Shaping a nanobody against a HIT domain protein

The target was a HIT domain-containing protein from Holosporaceae, possibly one domain of a longer chain. The binder was a 124-residue nanobody, numbered here sequentially along its chain.

Target sequence: MMALYDNNNPFAKIIRGEIPCDMLLEGTYCVIFHDINPQAKGHLLIVPKGFYTNFEDFLTNADETEILGFFKEVKEFLNKQNIKDGFRIITNQGKDAGQEIEHLHFHLLYGERLGSLKENPIS

Starting nanobody: QVQLVESVGGLVQPGDSLRLSCAASGPSFNRLVIAWFRQVPGKEREFVSHINGKGRTEYADSVEGRFTISRDSAKRTVYLQMNTLAPEDTAAYYCAAAPPYIKDLRSPSSYISWGQGTLVTVSS

This is the structural model for those sequences.
Amino acid sequence: MMALYDNNNPFAKIIRGEIPCDMLLEGTYCVIFHDINPQAKGHLLIVPKGFYTNFEDFLTNADETEILGFFKEVKEFLNKQNIKDGFRIITNQGKDAGQEIEHLHFHLLYGERLGSLKENPIS
Amino acid sequence: QVQLVESVGGLVQPGDSLRLSCAASGPSFNRLVIAWFRQVPGKEREFVSHINGKGRTEYADSVEGRFTISRDSAKRTVYLQMNTLAPEDTAAYYCAAAPPYIKDLRSPSSYISWGQGTLVTVSS
Repeated sequence: MMALYDNNNPFAKIIRGEIPCDMLLEGTYCVIFHDINPQAKGHLLIVPKGFYTNFEDFLTNADETEILGFFKEVKEFLNKQNIKDGFRIITNQGKDAGQEIEHLHFHLLYGERLGSLKENPIS
Repeated sequence: QVQLVESVGGLVQPGDSLRLSCAASGPSFNRLVIAWFRQVPGKEREFVSHINGKGRTEYADSVEGRFTISRDSAKRTVYLQMNTLAPEDTAAYYCAAAPPYIKDLRSPSSYISWGQGTLVTVSS
């Protein structure tokens, strides 16, 4: 466990309703909304409601009911979105991945060709 | 947005025991601090006990040695075992949940979710 969870991070405030947000999904285990700075034609944030800083924290500390519940909600949401030509899901953990907000979140990118997996791929 | 439901309380005699349960649904059970508070009409809610996700416990002085808080992660439930009950323990008992890493866990204002409360009456 690297950093303690900070209850005043922007995603926690959005989940509590302290920052306005147009939710596409307001579920039991996650919320889903548009990224304010989209990097693709479709760019959503999938944000677990639990107090987890990153993916490792979630996998270590959430119980099976929460883990399964989160992924079932994501599954149902993706079925309703009916994204025909594919999507990419990314979560960033730590310095090398550029994580800036220490509340677990996933980027859902779609709606165009998304390019290489990494900016400067090793050839 | 965890939801909490307390068990039914009861009417008991001095010296009796009673066990309350608090069932949790929704996110973060293993991260939440779950606490019991109690309230007598006309007074503020009084801290009774709390337990964090790792099982660390604290008790109010008035109940230490008589009450035991525990958790069952498989059932997503926290228990308050109340032994050697006395008339001064008569109150509405509430379970409550707080996020991790809150420093003032004895204050009701630190808690983000509350059960509806259950009445425990110890006859005088």

The target's site combined loop residues, including Leu4, Tyr5, Asn7, Lys49 through Tyr52 and Asp63, with the helix residues Asp57, Asn61, Thr65 and Glu66. The nanobody met it with CDR1, CDR3 and the framework residue Arg76. All structures and outcomes were computed predictions, and none was measured. Each step altered the current lead, initially the starting nanobody.

The first step changed asparagine 30 to histidine in CDR1. The asparagine had hydrogen-bonded to the backbone of target Asn61. The variant was predicted to underperform the current lead and was dropped. Histidine lay against target Asp63 and hydrogen-bonded there instead, apparently a poor trade for the backbone bond.

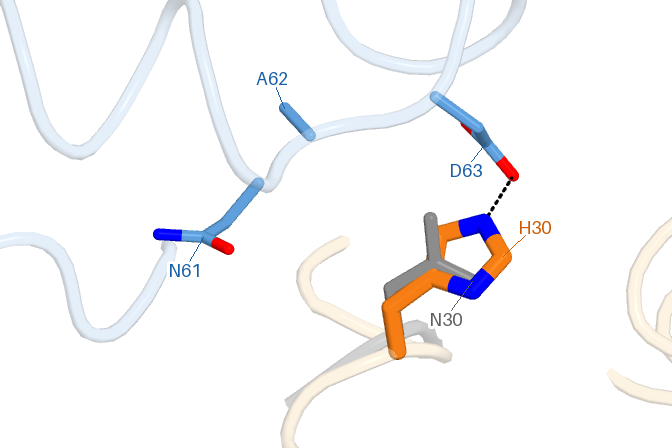
Asparagine 30 to histidine near target Asn61 and Asp63, with the old side chain gray, the new one orange and target residues blue. The close-ups each come from a single predicted structure, whose polar contacts are dashed; the discussion ignores those that don't recur across predictions.

The next step paired phenylalanine 29 to aspartate in CDR1 with tyrosine 101 to aspartate in CDR3. The phenylalanine had grazed target Asp63, and the tyrosine had rested on target Leu4 and Tyr5. Much predicted affinity was lost, and the pair was discarded. No reliable binding arrangement emerged. Charge repulsion near Asp63 or the loss of aromatic bulk might have contributed, but neither change could be singled out.

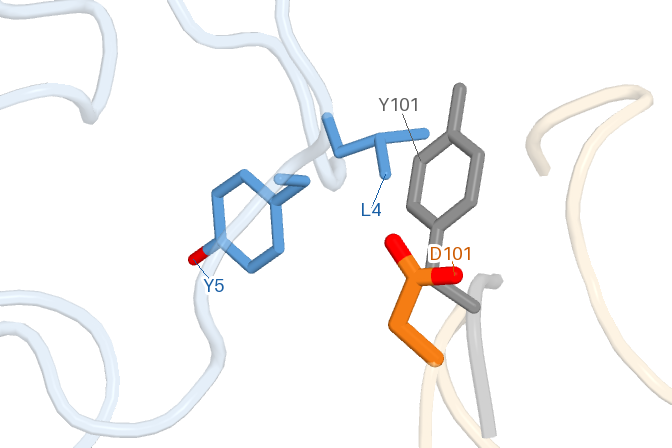
Tyrosine 101 to aspartate beside target Leu4 and Tyr5.

Then came arginine 31 to lysine in CDR1. The arginine had lain against target Tyr52 and Asn61 and formed a salt bridge with Asp57. With this change, predicted binding was enhanced, and the variant became the current lead. Lysine kept those contacts and added a hydrogen bond to the backbone of target Phe51. Its compact charged tip probably suited the space better.

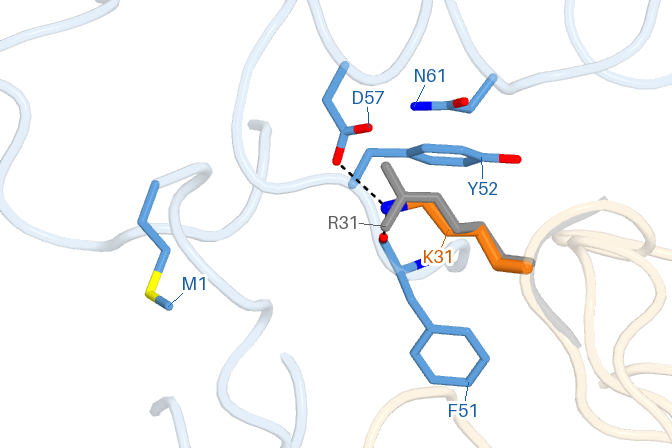
Arginine 31 to lysine among target Phe51, Tyr52, Asp57 and Asn61.

Serine 28 to valine followed, also in CDR1. The serine had touched target Phe51 and hydrogen-bonded to its backbone, while its own backbone bonded to target Glu66. Against the current lead, the variant's modelled binding was judged far worse, and serine stayed. The nanobody could not be placed with confidence, perhaps because a branched side chain crowded this close approach.

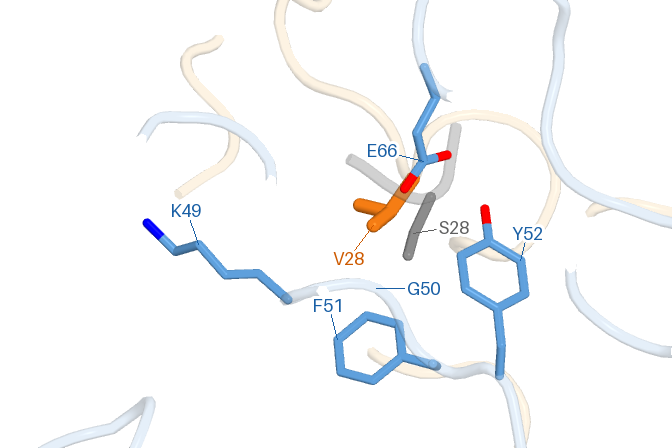
Serine 28 to valine, overlaid on the earlier pose near target Phe51 and Glu66.

Another step changed leucine 32 to threonine, at a CDR1 position that leaned on target Phe51. The variant was expected to bind less well and was set aside. Threonine scarcely reached the ring, which suggested that leucine's longer nonpolar side chain supplied useful cover.

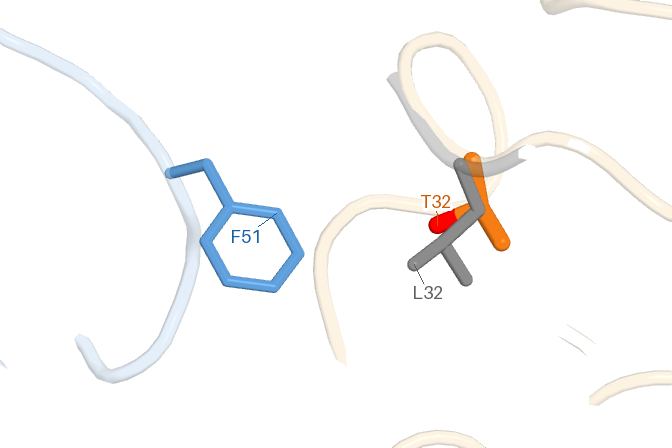
Leucine 32 to threonine next to target Phe51.

Serine 28 to threonine revisited the residue that bonded to target Phe51 and Glu66. Predicted affinity fell sharply, so the current lead stood. Again there was no dependable placement. Threonine retained a hydroxyl but branched like valine, pointing to shape as the likely difficulty.

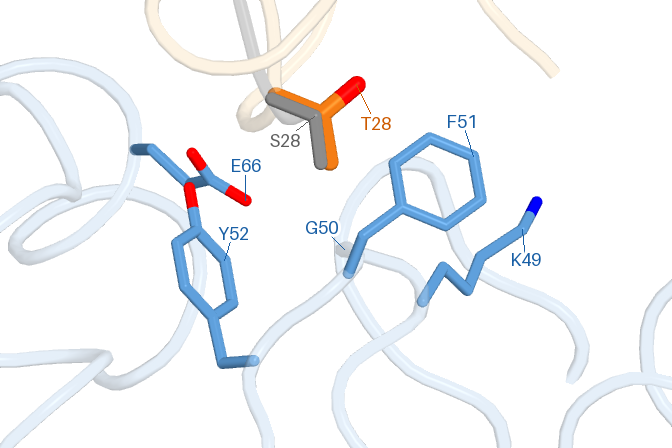
Serine 28 to threonine, overlaid on the earlier pose near target Phe51 and Glu66.

Phenylalanine 29 to tyrosine was next combined with asparagine 30 to glutamate. The old residues had, respectively, brushed target Asp63 and bonded to the backbone of Asn61. Binding was presumably much reduced in this model, and both changes were abandoned. The complex was too uncertain to interpret. Glutamate may have been repelled by Asp63, though its effect could not be separated from tyrosine's.

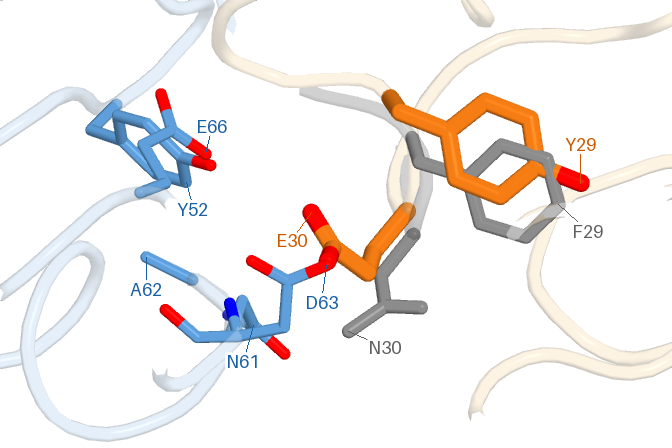
Phenylalanine 29 to tyrosine and asparagine 30 to glutamate, overlaid on the earlier pose near target Asn61 and Asp63.

Serine 28 to glycine removed the side chain that met target Phe51, at the position whose backbone bonded to Glu66. The variant's predicted binding was judged better, making it the current lead. Only the backbone bond to Glu66 remained. Together with valine and threonine, this suggested that room or backbone freedom mattered more here than serine's own contacts.

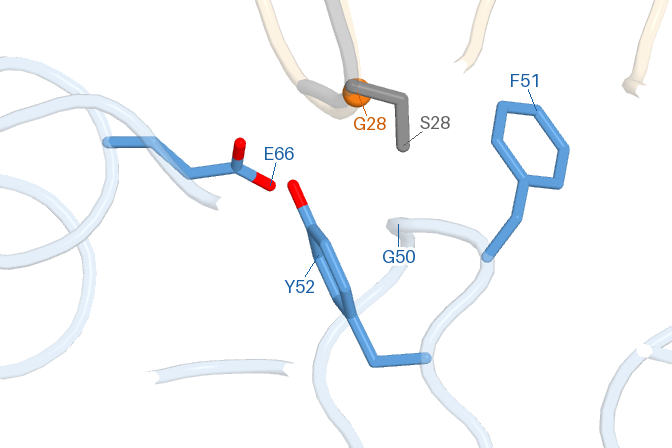
Serine 28 to glycine beside target Phe51 and Glu66.

In CDR3, proline 99 to asparagine replaced a ring that rested against target Asn7 and Phe51. The variant was predicted to trail the current lead and was not kept. Asparagine preserved both contacts and added a hydrogen bond to Asn7, so contacts alone did not explain the result. Proline may have helped by stiffening the loop.

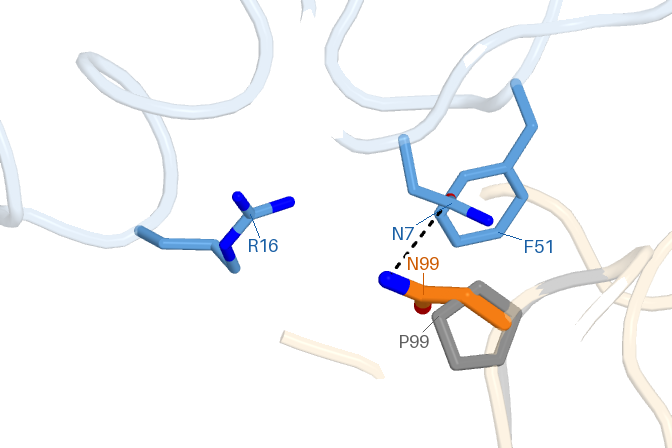
Proline 99 to asparagine near target Asn7 and Phe51.

The following step joined asparagine 30 to threonine with tyrosine 101 to glutamate. The asparagine had bonded to the backbone of target Asn61, and the tyrosine had covered target Leu4 and Tyr5. Predicted affinity was gained, and both changes entered the current lead. Threonine kept the bond and also settled against target Asp63, while glutamate touched only Leu4. The added contact might have helped, but neither change was tested alone.

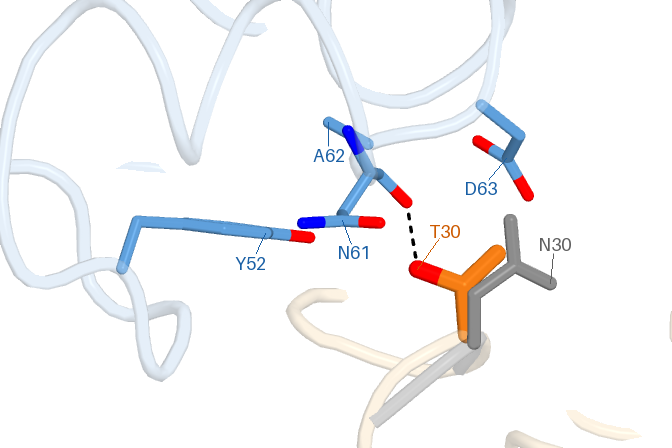
Asparagine 30 to threonine among target Tyr52, Asn61, Ala62 and Asp63.

Glycine 26 to alanine altered a CDR1 residue that had only skimmed target Thr28 and Tyr29. With it, modelled binding was greatly reduced, and glycine was retained. Alanine made no lasting target contact, and binder Thr30 lost its contact with target Asp63. Even a methyl group seemed to disturb the loop.

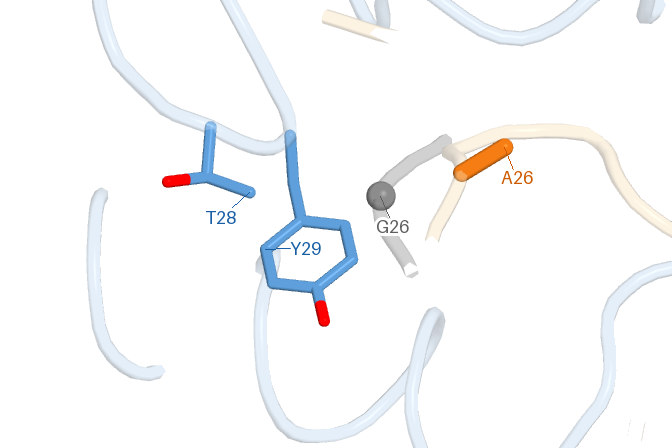
Glycine 26 to alanine near target Thr28 and Tyr29.

Glycine 26 to isoleucine put a larger group at that same light contact with target Thr28 and Tyr29. The variant's computed binding was judged far worse, leaving the current lead in place. Isoleucine also found no consistent partner. Both results fit the idea that the loop needed a backbone shape most accessible to glycine.

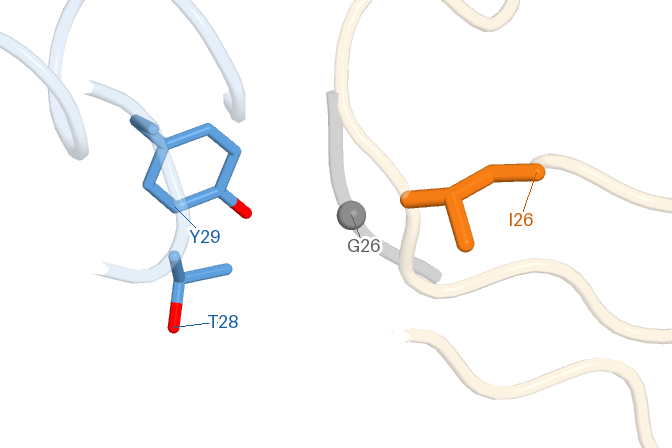
Glycine 26 to isoleucine near target Thr28 and Tyr29.

Threonine 30 to isoleucine came next. The threonine had bonded to the backbone of target Asn61 and lain against Asp63. The variant was predicted to underperform the current lead and was rejected. Isoleucine kept the Asp63 contact but had no hydroxyl for the bond. As with histidine, losing the link to Asn61 was the probable cost.

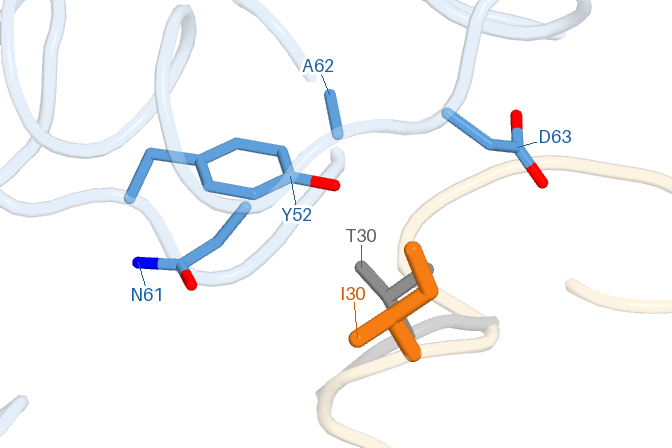
Threonine 30 to isoleucine beside target Asn61 and Asp63.

Proline 100 to serine changed a CDR3 residue that sat on target Phe51 and bonded through its backbone to Asn7. A great deal of predicted affinity was lost, so proline remained. Serine held no stable contact with the target. The proline ring had probably both covered Phe51 and positioned the backbone for its bond.

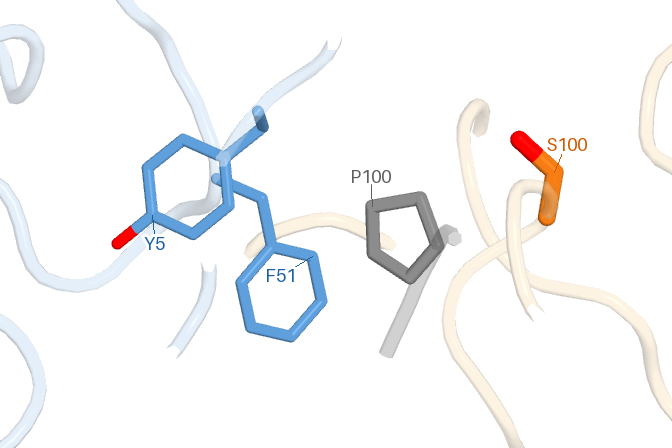
Proline 100 to serine near target Tyr5 and Phe51.

Proline 27 to leucine replaced a CDR1 residue resting on target Lys49. Binding was expected to be much reduced, and the change was discarded. Leucine reached target Tyr29 and Glu66 as well as Lys49, but binder Thr30 came away from target Asp63. The wider contact apparently came at the expense of the loop's fit.

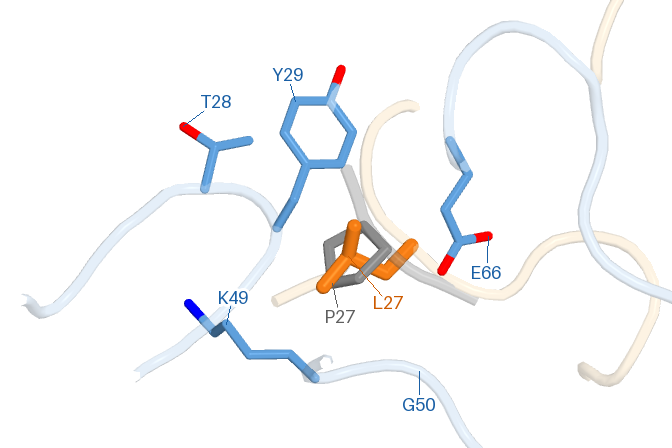
Proline 27 to leucine among target Tyr29, Lys49 and Glu66.

Lysine 31 to isoleucine exchanged a residue that by then lay against target Phe51, Tyr52 and Asn61, bonded to the Phe51 backbone and paired with Asp57. The variant's predicted binding was judged far worse, and lysine stayed. Isoleucine kept the packing, and binder Ile112 newly touched Phe51, but the hydrogen bond and salt bridge vanished. Nonpolar contact seemed unable to replace them.

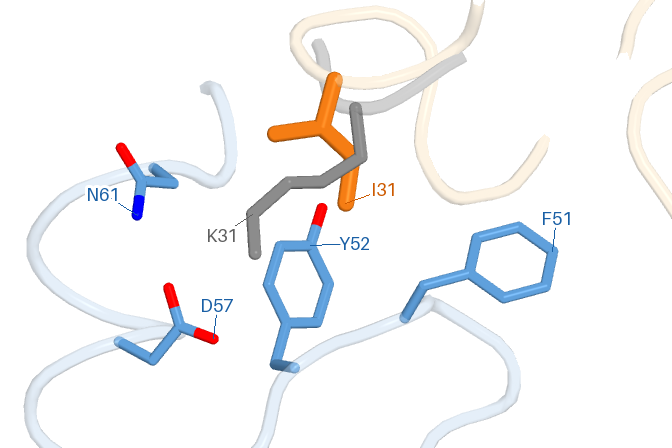
Lysine 31 to isoleucine among target Phe51, Tyr52, Asp57 and Asn61.

The best design overall carried serine 28 to glycine, asparagine 30 to threonine, arginine 31 to lysine and tyrosine 101 to glutamate. It was predicted to bind far better than the starting nanobody, with a confidently modelled interface.

Final nanobody: QVQLVESVGGLVQPGDSLRLSCAASGPGFTKLVIAWFRQVPGKEREFVSHINGKGRTEYADSVEGRFTISRDSAKRTVYLQMNTLAPEDTAAYYCAAAPPEIKDLRSPSSYISWGQGTLVTVSS

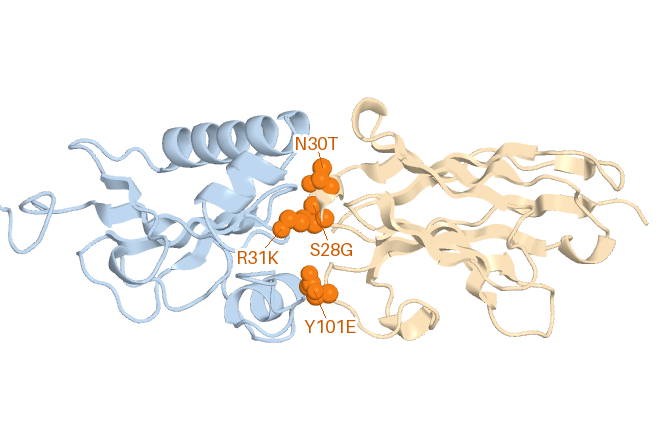
The final complex, with the target pale blue, the binder pale orange and side chains that differ from the start as orange spheres.

For this target, the predictions favored surrounding its Phe51 with binder Leu32, Pro99, Pro100 and Lys31, with the lysine also offering a positive charge to target Asp57. They favored a small polar side chain at binder position 30, able to bond to the backbone of target Asn61. They also favored a compact CDR1, with glycine at 26, proline at 27 against target Lys49, and glycine at 28 bonding to target Glu66. Binder Arg76 paired with target Asp63 but was never varied, and Glu101, touching target Leu4, was supported only alongside Thr30.

The changes to avoid were adding a side chain at binder position 26, branching at 28, shortening Leu32, replacing the interface prolines, and making 30 or 31 nonpolar. Extra contacts were not enough when they seemed to cost the loops their shape or their key polar bonds.